# Mutating a nanobody against the sulfur carrier protein ThiS

The target was the sulfur carrier protein ThiS from Clostridia.

Target sequence: MVQINGEQVEASKVVGKTLLAYVTEAGYDPVGIVIEKNMEIIHREDFDKVNIADEDVIEILHFVGGGQF

Starting nanobody, numbered sequentially along the chain rather than by an antibody scheme: QVQLVESGGGLVQAGGSLRLSCAASGRTSNILAMGWFRQAQGKEREFVATIIWPIGTTYYTNSVKGRFTISRDDATNTVYLQMNSLKPEDTAIYYCAASTHIRGFNPDRPEGYNYWGQGTQVTVSS

This is the structural model for those sequences.
């Protein structure tokens, strides 16, 4: 099993994809997200070099640009 | 462990400018965000500005929009707050804060920041 944003995902659906391929297919804009894999921030230039493996714990957070509160 | 050291506070007349700096040291490779909160006497600590370190996205509280600018220097792990057109209402202790937590992080909430500086006083006289 792979965990993405706290939800269990079947390994057969995601293992072997690059982080870039996964987030693009899931509808994220890669320039506006931060990915943490197994407690490590993965920088955007590495999204196409890092593959999802079984038992990975992945957190994806999307930031809207320049917001005011 | 991350240590934050602030500088640049002081006394300034209304309409004036100050630049705050905060340098991070220690285990800085996993910083998600660095930013500024402030606490005026008798008030709760409030969000001022933050920058999302990996992507450069910035957030500001409404009352400082157009007057304050947050920026970063990746080489020195330093965040800056340029404060222009200062008002007496900006008088507060300004705290640098950093987050290394991505899960549940919200840039305007102090609970998401797990490292804090000691604070620097900014006093704006009328």
């Amino acid at each position: 099993m792979v965990q993405i944003n706290g939800e269990q995902v079947e390994a057969s659906k995601v293992v072997g994809k690059t982080l870039l391929a996964y987030v693009t297919e899931a509808g994220y804009d890669p320039v506006g997200i931060v990915i943490e894999k197994n407690m490590e921030i993965i920088h955007r230039e590495d999204f196409d070099k890092v593959n999802i493996a079984d038992e990975d714990v992945i957190e994806i957070l999307h930031f809207v640009g320049g917001g005011q509160f | 462990q991350v240590q934050l050291v602030e500088s640049g506070g002081g006394l300034v007349q209304a309409g004036g400018s100050l630049r705050l700096s905060c340098a991070a040291s220690g285990r800085t490779s996993n910083i998600l965000a660095m930013g500024w909160f402030r606490q005026a006497q008798g008030k709760e600590r409030e969000f001022v500005a933050t920058i999302i370190w990996p992507i450069g996205t910035t957030y500001y509280t409404n009352s400082v929009k157009g007057r304050f600018t947050i920026s970063r220097d990746d080489a020195t792990n330093t965040v800056y707050l340029q404060m222009n057109s200062l008002k007496p209402e900006d008088t507060a202790i300004y705290y640098c804060a950093a987050s290394t937590h991505i899960r549940g992080f919200n840039p305007d909430r102090p609970e998401g920041y797990n490292y804090w500086g000691q604070g620097t006083q900014v006093t704006v006289s009328s």

Every structure and binding outcome here is a prediction, with no experimental measurement behind it.

1. The first candidate carried I52L, and predicted affinity fell relative to the starting nanobody, which remained the template (the best design so far, on which each candidate was built). Ile52 in CDR2 had rested against the target's Phe63, whereas with leucine the nanobody could not be placed reliably. The two side chains are alike in size and hydrophobicity, so the position of the branch probably mattered.

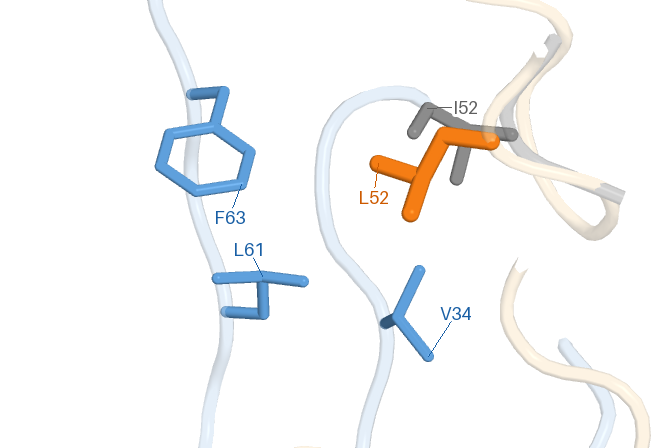
I52L beside target Val34, Leu61 and Phe63, with the old side chain gray, the new one orange and target residues blue, as in all the close-ups. The close-ups each come from a single predicted structure, whose polar contacts are dashed; a bond that most other predictions lack is treated as absent in the text.

2. Applied to the template, N30I+Y59K+R103H was predicted to disfavor binding. Asn30 in CDR1 had hydrogen-bonded to the target backbone at Met39 and Ile41. Tyr59 in CDR2 had lain against target Phe63, Gly67 and Phe69 while bonding to the backbone of Val64, and Arg103 in CDR3 had formed a salt bridge with target Glu59. The candidate gave up an amide, an aromatic ring and a dependable charge at those sites, but it yielded no trustworthy complex, and the losses could not be separated.

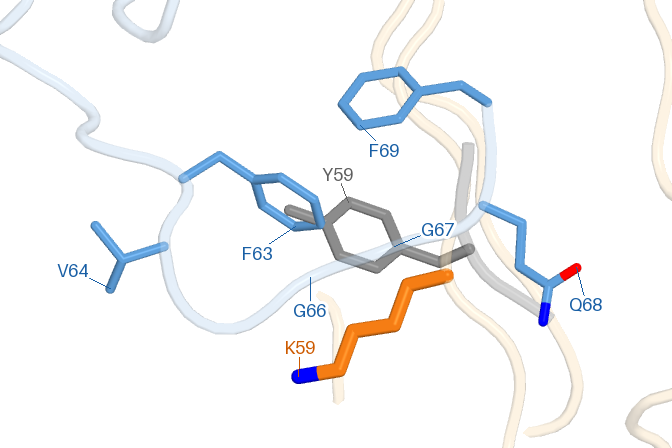
Y59K among target Phe63, Val64 and Gly66 through Phe69.

3. Judged against the template, H101R conferred essentially no change in predicted binding and was not kept. Neither histidine nor arginine at this CDR3 position held a consistent contact with the target, so the longer, positively charged side chain apparently had nothing to work with in this setting.

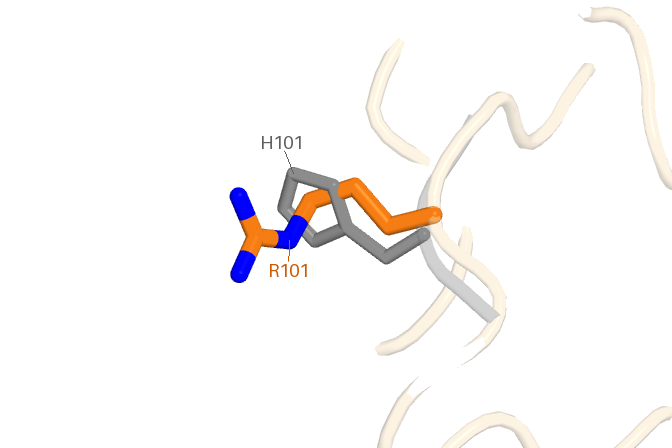
H101R, with no target residue near enough to be drawn.

4. With N30D+L32F+Y59F, predicted affinity dropped sharply, and no binding mode could be assigned with confidence. Aspartate lacks the amide donor with which Asn30 could bond to the target backbone, and phenylalanine lacks the Tyr59 hydroxyl, the likely partner of target Val64. Leu32 in CDR1 had sat against target Val34 and Phe63, where a ring might have been too bulky. Any of these could have contributed.

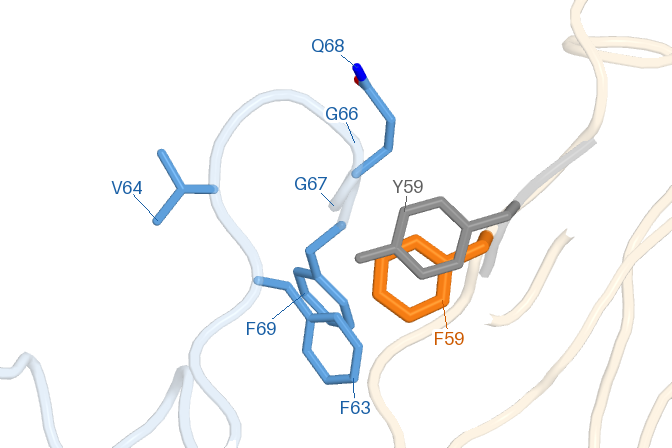
Y59F beside target Phe63, Val64 and Gly66 through Phe69.

5. On the template, S29G+H101R+I102T was predicted to favor binding, and this candidate became the new template. Ile102 in CDR3 had contacted target Val34, Glu36, Glu59 and Leu61. Threonine covered less, keeping Glu36 and Leu61, but added a hydrogen bond to Glu36. In CDR1, Gly29 grazed target His43 where serine had made no lasting contact, while Arg101 still had no steady partner. The new hydrogen bond or a more flexible CDR1 may have helped, though neither was tested alone.

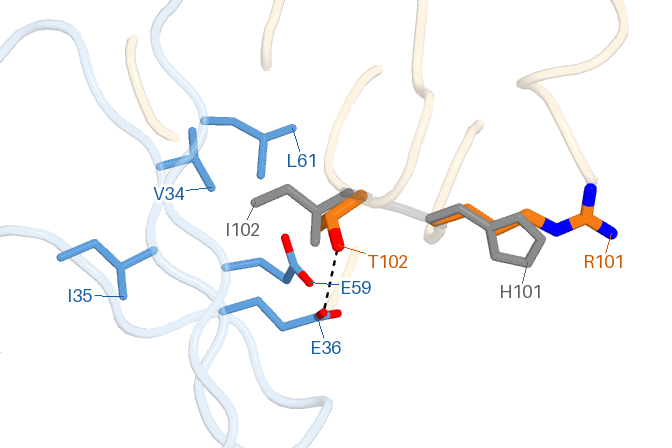
I102T and H101R with target Val34, Ile35, Glu36, Glu59 and Leu61.

6. Compared with that template, I55H conferred greatly diminished predicted binding. Ile55 in CDR2 had nestled against target Gly32, Val34 and Phe63, and the histidine candidate found no convincing position on the target. A flat, polar imidazole was presumably a poor substitute for a compact aliphatic group on this nonpolar patch.

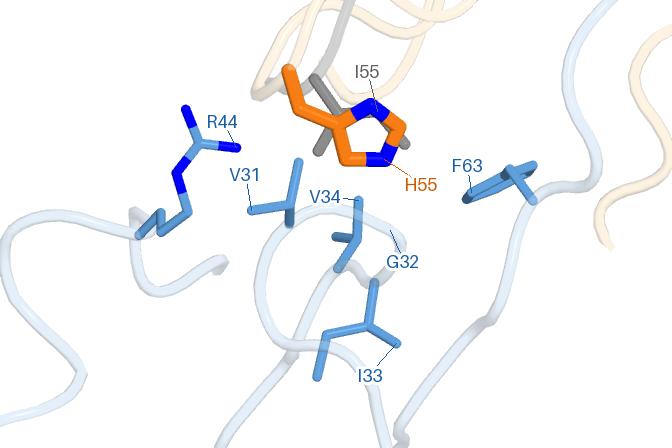
I55H near target Val31 through Val34, Arg44 and Phe63.

7. The next candidate carried T57I+T102L+N106T+R109K. Predicted affinity improved, and all four mutations went into the template. Leu102 spread across the target's strands, touching Val34, Ile35, Glu36, Glu59, Ile60 and Leu61 as well as nearby Phe63, and it bonded to Glu36 through its backbone, without needing a hydroxyl. In CDR2, Thr57 had only skimmed target Phe63 through Gly66, whereas Ile57 settled onto Phe63 and Gly65. Thr106 lost a faint contact with target Phe69, and position 109 stayed uninvolved. Elsewhere, Asn30 gained contact with target Glu40, and Arg103 with target Glu59. Fuller nonpolar packing at 57 and 102 seemed the likeliest explanation, although the gain belonged to the set.

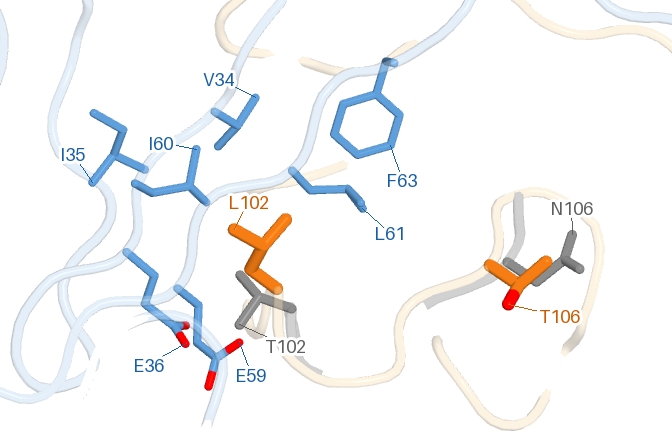
T102L and N106T with target Val34 through Glu36, Glu59 through Leu61, and Phe63.

8. Introduced into the template, N30I was predicted to disfavor binding strongly. Asn30 had hydrogen-bonded to the backbone of target Met39 and Ile41 and leaned on Glu40 and Ile41, and isoleucine kept only the Glu40 contact. Other CDR1 residues found partners: Arg27 formed a salt bridge with target Glu40, Ile31 a backbone hydrogen bond with target His43, and Leu32 a contact with target Ile41. However, Tyr59 lost target Phe63, and Leu102 lost target Ile35 and Ile60. The asparagine's hydrogen bonds thus appeared to help seat the whole interface.

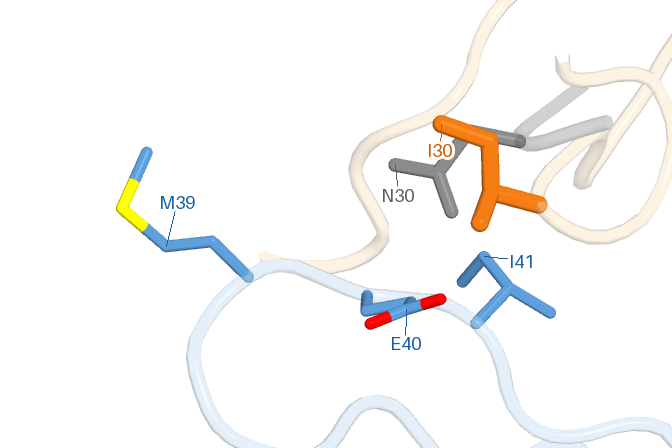
N30I next to target Met39, Glu40 and Ile41.

9. Judged against the template, T100V conferred improved predicted binding and was carried forward. Replacing a hydroxyl with a methyl group changed little at this CDR3 position itself: threonine had brushed target Glu36, and valine brushed Glu36 and Ile41. The larger changes lay nearby, where Leu32 gained target Ile41, and Arg101 now lay against target Glu36 and formed a salt bridge with it. Valine probably acted indirectly, by settling the loop so that its neighbors could engage.

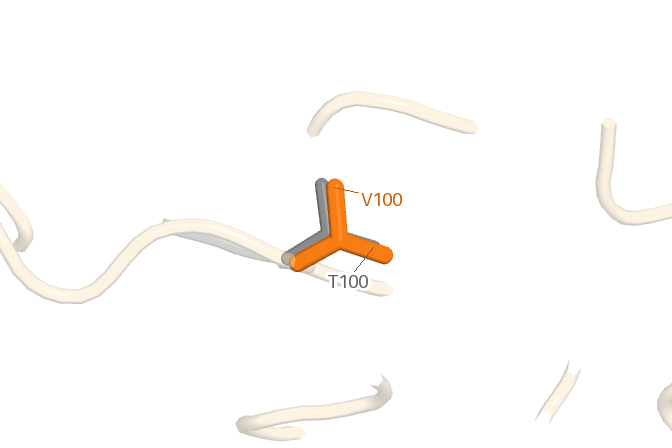
T100V, with no target residue close enough to appear.

10. With G29S+R101H+L102I, predicted affinity worsened greatly. Ser29 preserved the backbone hydrogen bond that Gly29 by now made to target His43. His101 still touched target Met39, but offered Glu36 a hydrogen bond in place of a salt bridge, and Ile102 no longer reached target Ile60 or Phe63. Also lost were the Leu32 contact with target Ile41 and the hydrogen bonds from Thr61 to target Phe69 and from Arg103 to target Glu36. Several modest losses may have added up.

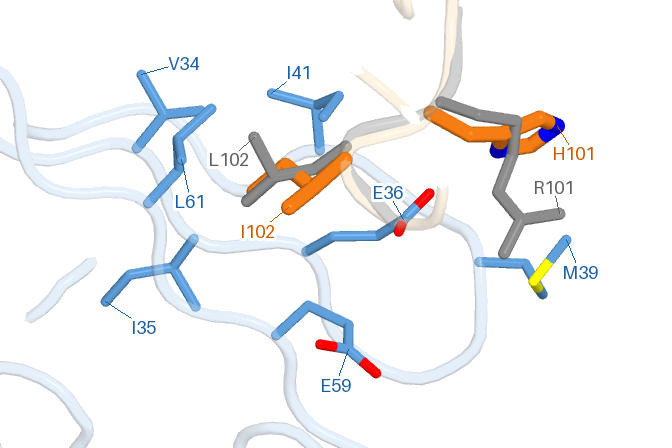
L102I and R101H with target Val34 through Glu36, Met39, Ile41, Glu59 and Leu61.

11. Applied to the template, V100K was expected to disfavor binding severely. Lysine, like valine, made only glancing contact with target Glu36 and Ile41, and it formed no salt bridge despite the nearby acid. Asn30 also lost its hydrogen bond to the backbone of target Met39. These changes hardly explained so large a drop, though a long, charged side chain may have fitted poorly within the loop.

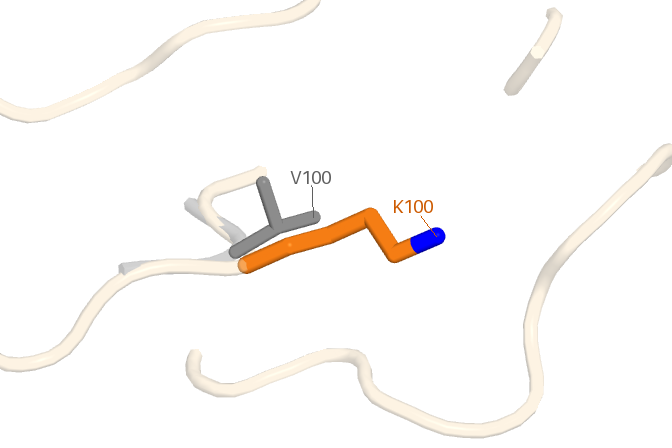
V100K, with no target residue within drawing distance.

12. Relative to the template, I55W+Y59T+F105Q conferred much weaker predicted binding, and the complex could not be modelled with confidence. Ile55, Tyr59 and the CDR3 residue Phe105 had all pressed against target Phe63. Enlarging the first, shortening the second and making the third polar plausibly dismantled the hydrophobic enclosure around that ring, but no single mutation could be blamed.

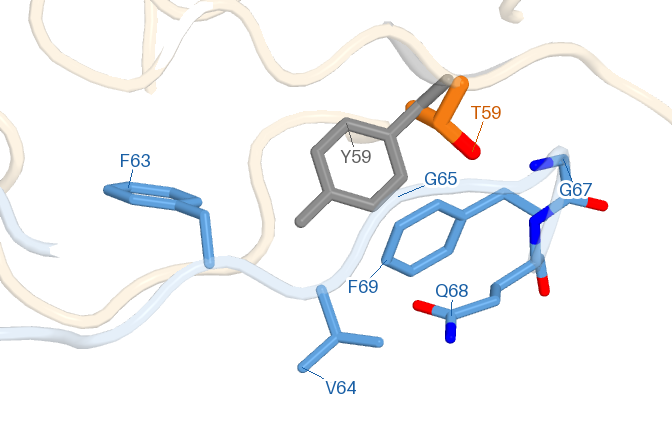
Y59T, with the candidate laid onto the template's pose, beside target Phe63 through Gly65 and Gly67 through Phe69.

13. Next came G29A+N30L+I55Y+Y59D, for which predicted affinity fell steeply and no dependable bound arrangement emerged. Gly29 had bonded through its backbone to target His43, which alanine could in principle also do. Leucine, however, could not reproduce the side-chain hydrogen bonds of Asn30. Tyrosine added bulk where Ile55 had met target Val34 and Phe63, and aspartate put a charge where Tyr59 had met target Phe63 and Phe69. Both polar and nonpolar anchors were probably compromised.

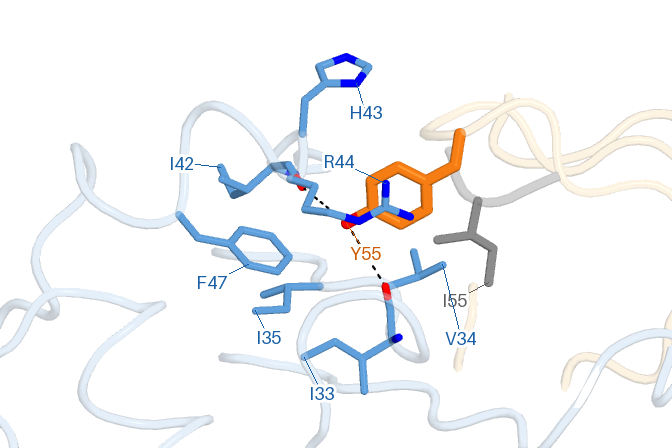
I55Y with target Ile33 through Ile35, Ile42 through Arg44, and Phe47.

14. On the template, I55F was predicted to disfavor binding heavily. Phenylalanine retained the contacts with target Val34 and Phe63 and added Gly32 and Ile33, while Thr58 gained a main-chain hydrogen bond with target Gly67. In exchange, Pro54 came off target Val34, Leu32 came off target Ile41, and Arg103 lost its backbone bond to target Glu36. The ring touched more of the target but seemed to displace its neighbors. Taken with I55H, this suggested that the site needed a compact shape as well as hydrophobicity.

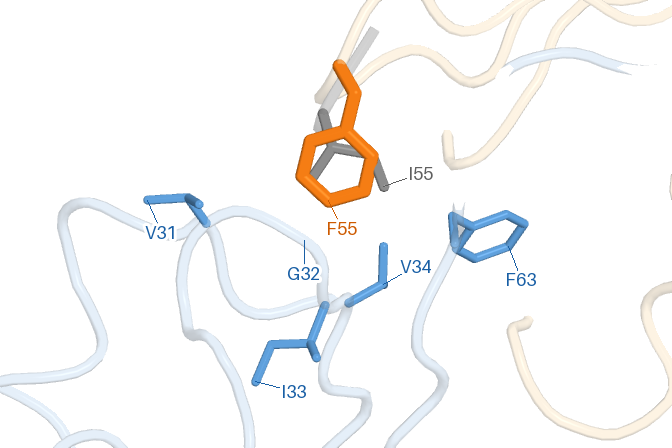
I55F against target Val31 through Val34 and Phe63.

15. Judged against the template, G29N+I52A+Y59L+R101P conferred far poorer predicted binding, leaving the nanobody's placement uncertain. Alanine removed most of the side chain with which Ile52 had met target Phe63, and leucine lacked both the ring and the hydroxyl of Tyr59. Proline could not replace the Arg101 salt bridge to target Glu36 and would also restrict the CDR3 backbone. Whether Asn29 could preserve the bond to target His43 remained unknown.

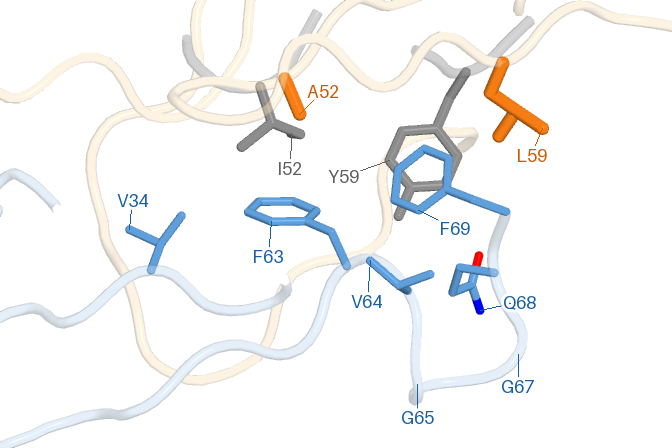
Y59L and I52A with target Val34, Phe63 through Gly65, and Gly67 through Phe69.

16. With R101H alone, predicted affinity worsened. Histidine stayed against target Met39 but lost both the packing and the salt bridge with Glu36, and Arg103 lost a hydrogen bond to target Gln3. The reverse mutation had been neutral in candidate 3, when neither residue engaged the target. Arginine's length and charge apparently paid off only once the surrounding loop let it reach the acid.

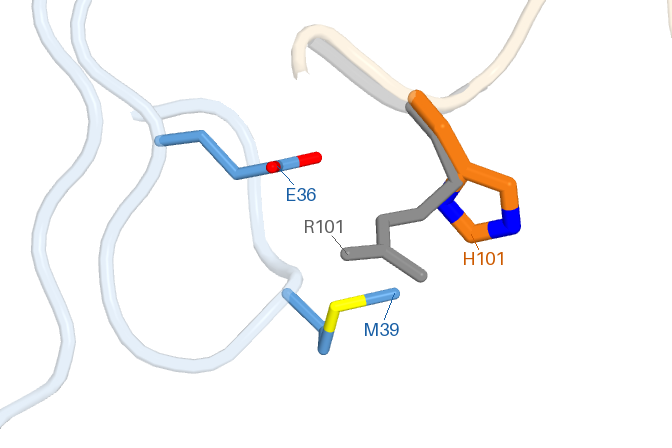
R101H beside target Glu36 and Met39.

17. Applied to the template, V100T+R101K+D108L was predicted to disfavor binding markedly. Neither Thr100 nor Lys101 held a stable target contact, so keeping a positive charge did not preserve the salt bridge to target Glu36. Leu108 lay against target Phe69, as aspartate had. CDR1 loosened too, with Gly29, Asn30 and Leu32 losing their respective contacts to target His43, Glu40 and Ile41. This fitted a supporting role for Val100, although its reversion was not separated from the other mutations.

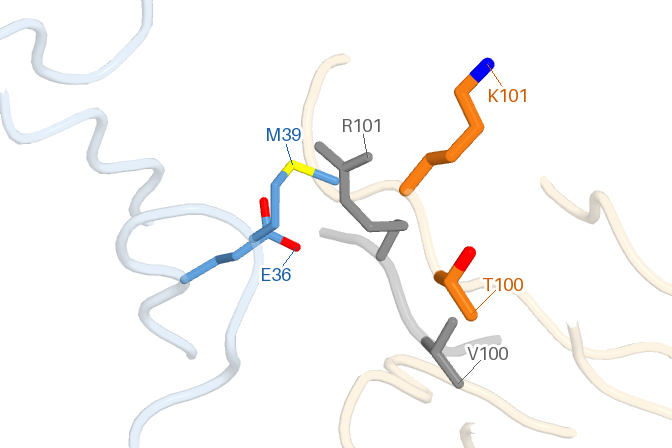
R101K and V100T near target Glu36 and Met39.

18. Compared with the template, V100Y+R101H+L102I conferred diminished predicted binding. Tyr100, for all its size, only skirted target Glu36 and Ile41. His101 hydrogen-bonded to target Glu36 without a salt bridge, and Ile102 again fell short of target Ile60 and Phe63. Thr58 gained a main-chain bond with target Gly67, but Gly29 and Arg103 lost their backbone bonds to target His43 and Glu36, and Leu32 lost target Ile41. As in candidate 10, a looser CDR3 grip was a plausible cause.

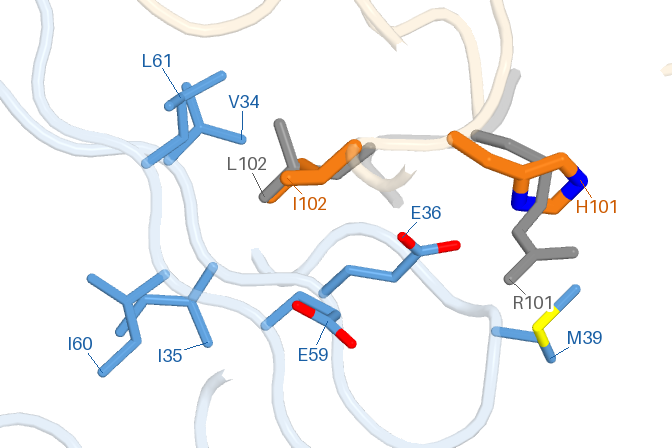
L102I and R101H with target Val34 through Glu36, Met39, and Glu59 through Leu61.

The best design overall was candidate 9, which carried S29G+T57I+T100V+H101R+I102L+N106T+R109K relative to the start. Its predicted binding was far better than that of the starting nanobody, and its interface was modelled with moderate confidence.

Final sequence: QVQLVESGGGLVQAGGSLRLSCAASGRTGNILAMGWFRQAQGKEREFVATIIWPIGITYYTNSVKGRFTISRDDATNTVYLQMNSLKPEDTAIYYCAASVRLRGFTPDKPEGYNYWGQGTQVTVSS

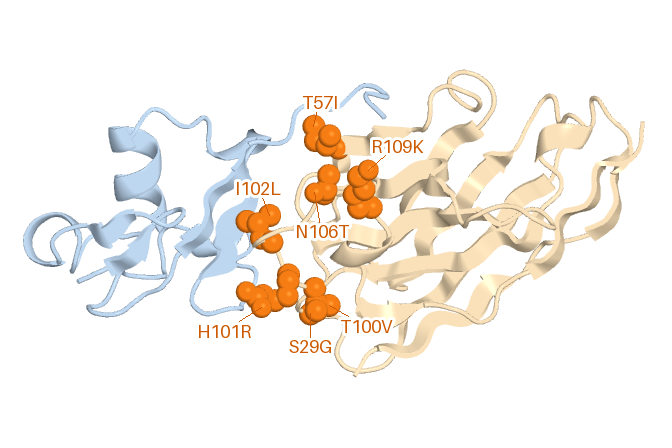
The whole final complex, with the target pale blue, the nanobody pale orange and the side chains that differ from the start as orange spheres.

The predictions favored a binder that covered the target's Val34 and Phe63 with closely fitted nonpolar side chains. That meant isoleucine at nanobody positions 52 and 55, supported in the best design by Leu32, Pro54, Ile57 and Phe105. Leucine at 102 reached more of the target's strands than isoleucine or threonine did, and Tyr59 joined target Phe63 and Phe69 while bonding to the backbone of Val64. Both positions were only mutated in combination, so those preferences were less certain. The nanobody's Phe47, Pro107 and Asp108 completed the seat for target Phe69.

On the polar side, the predictions favored Asn30 for hydrogen bonds to the target backbone at Met39 and Ile41, and a small, nonpolar Val100 beside an Arg101 that could reach target Glu36. Arg103 supplied the matching charge for target Glu59. The changes to avoid were rings at 55, leucine at 52, a hydrophobic replacement for Asn30, lysine at 100, and histidine at 101 once the salt bridge had formed. Every candidate that gave up Tyr59 also had poorer predicted binding, so that tyrosine was best left in place.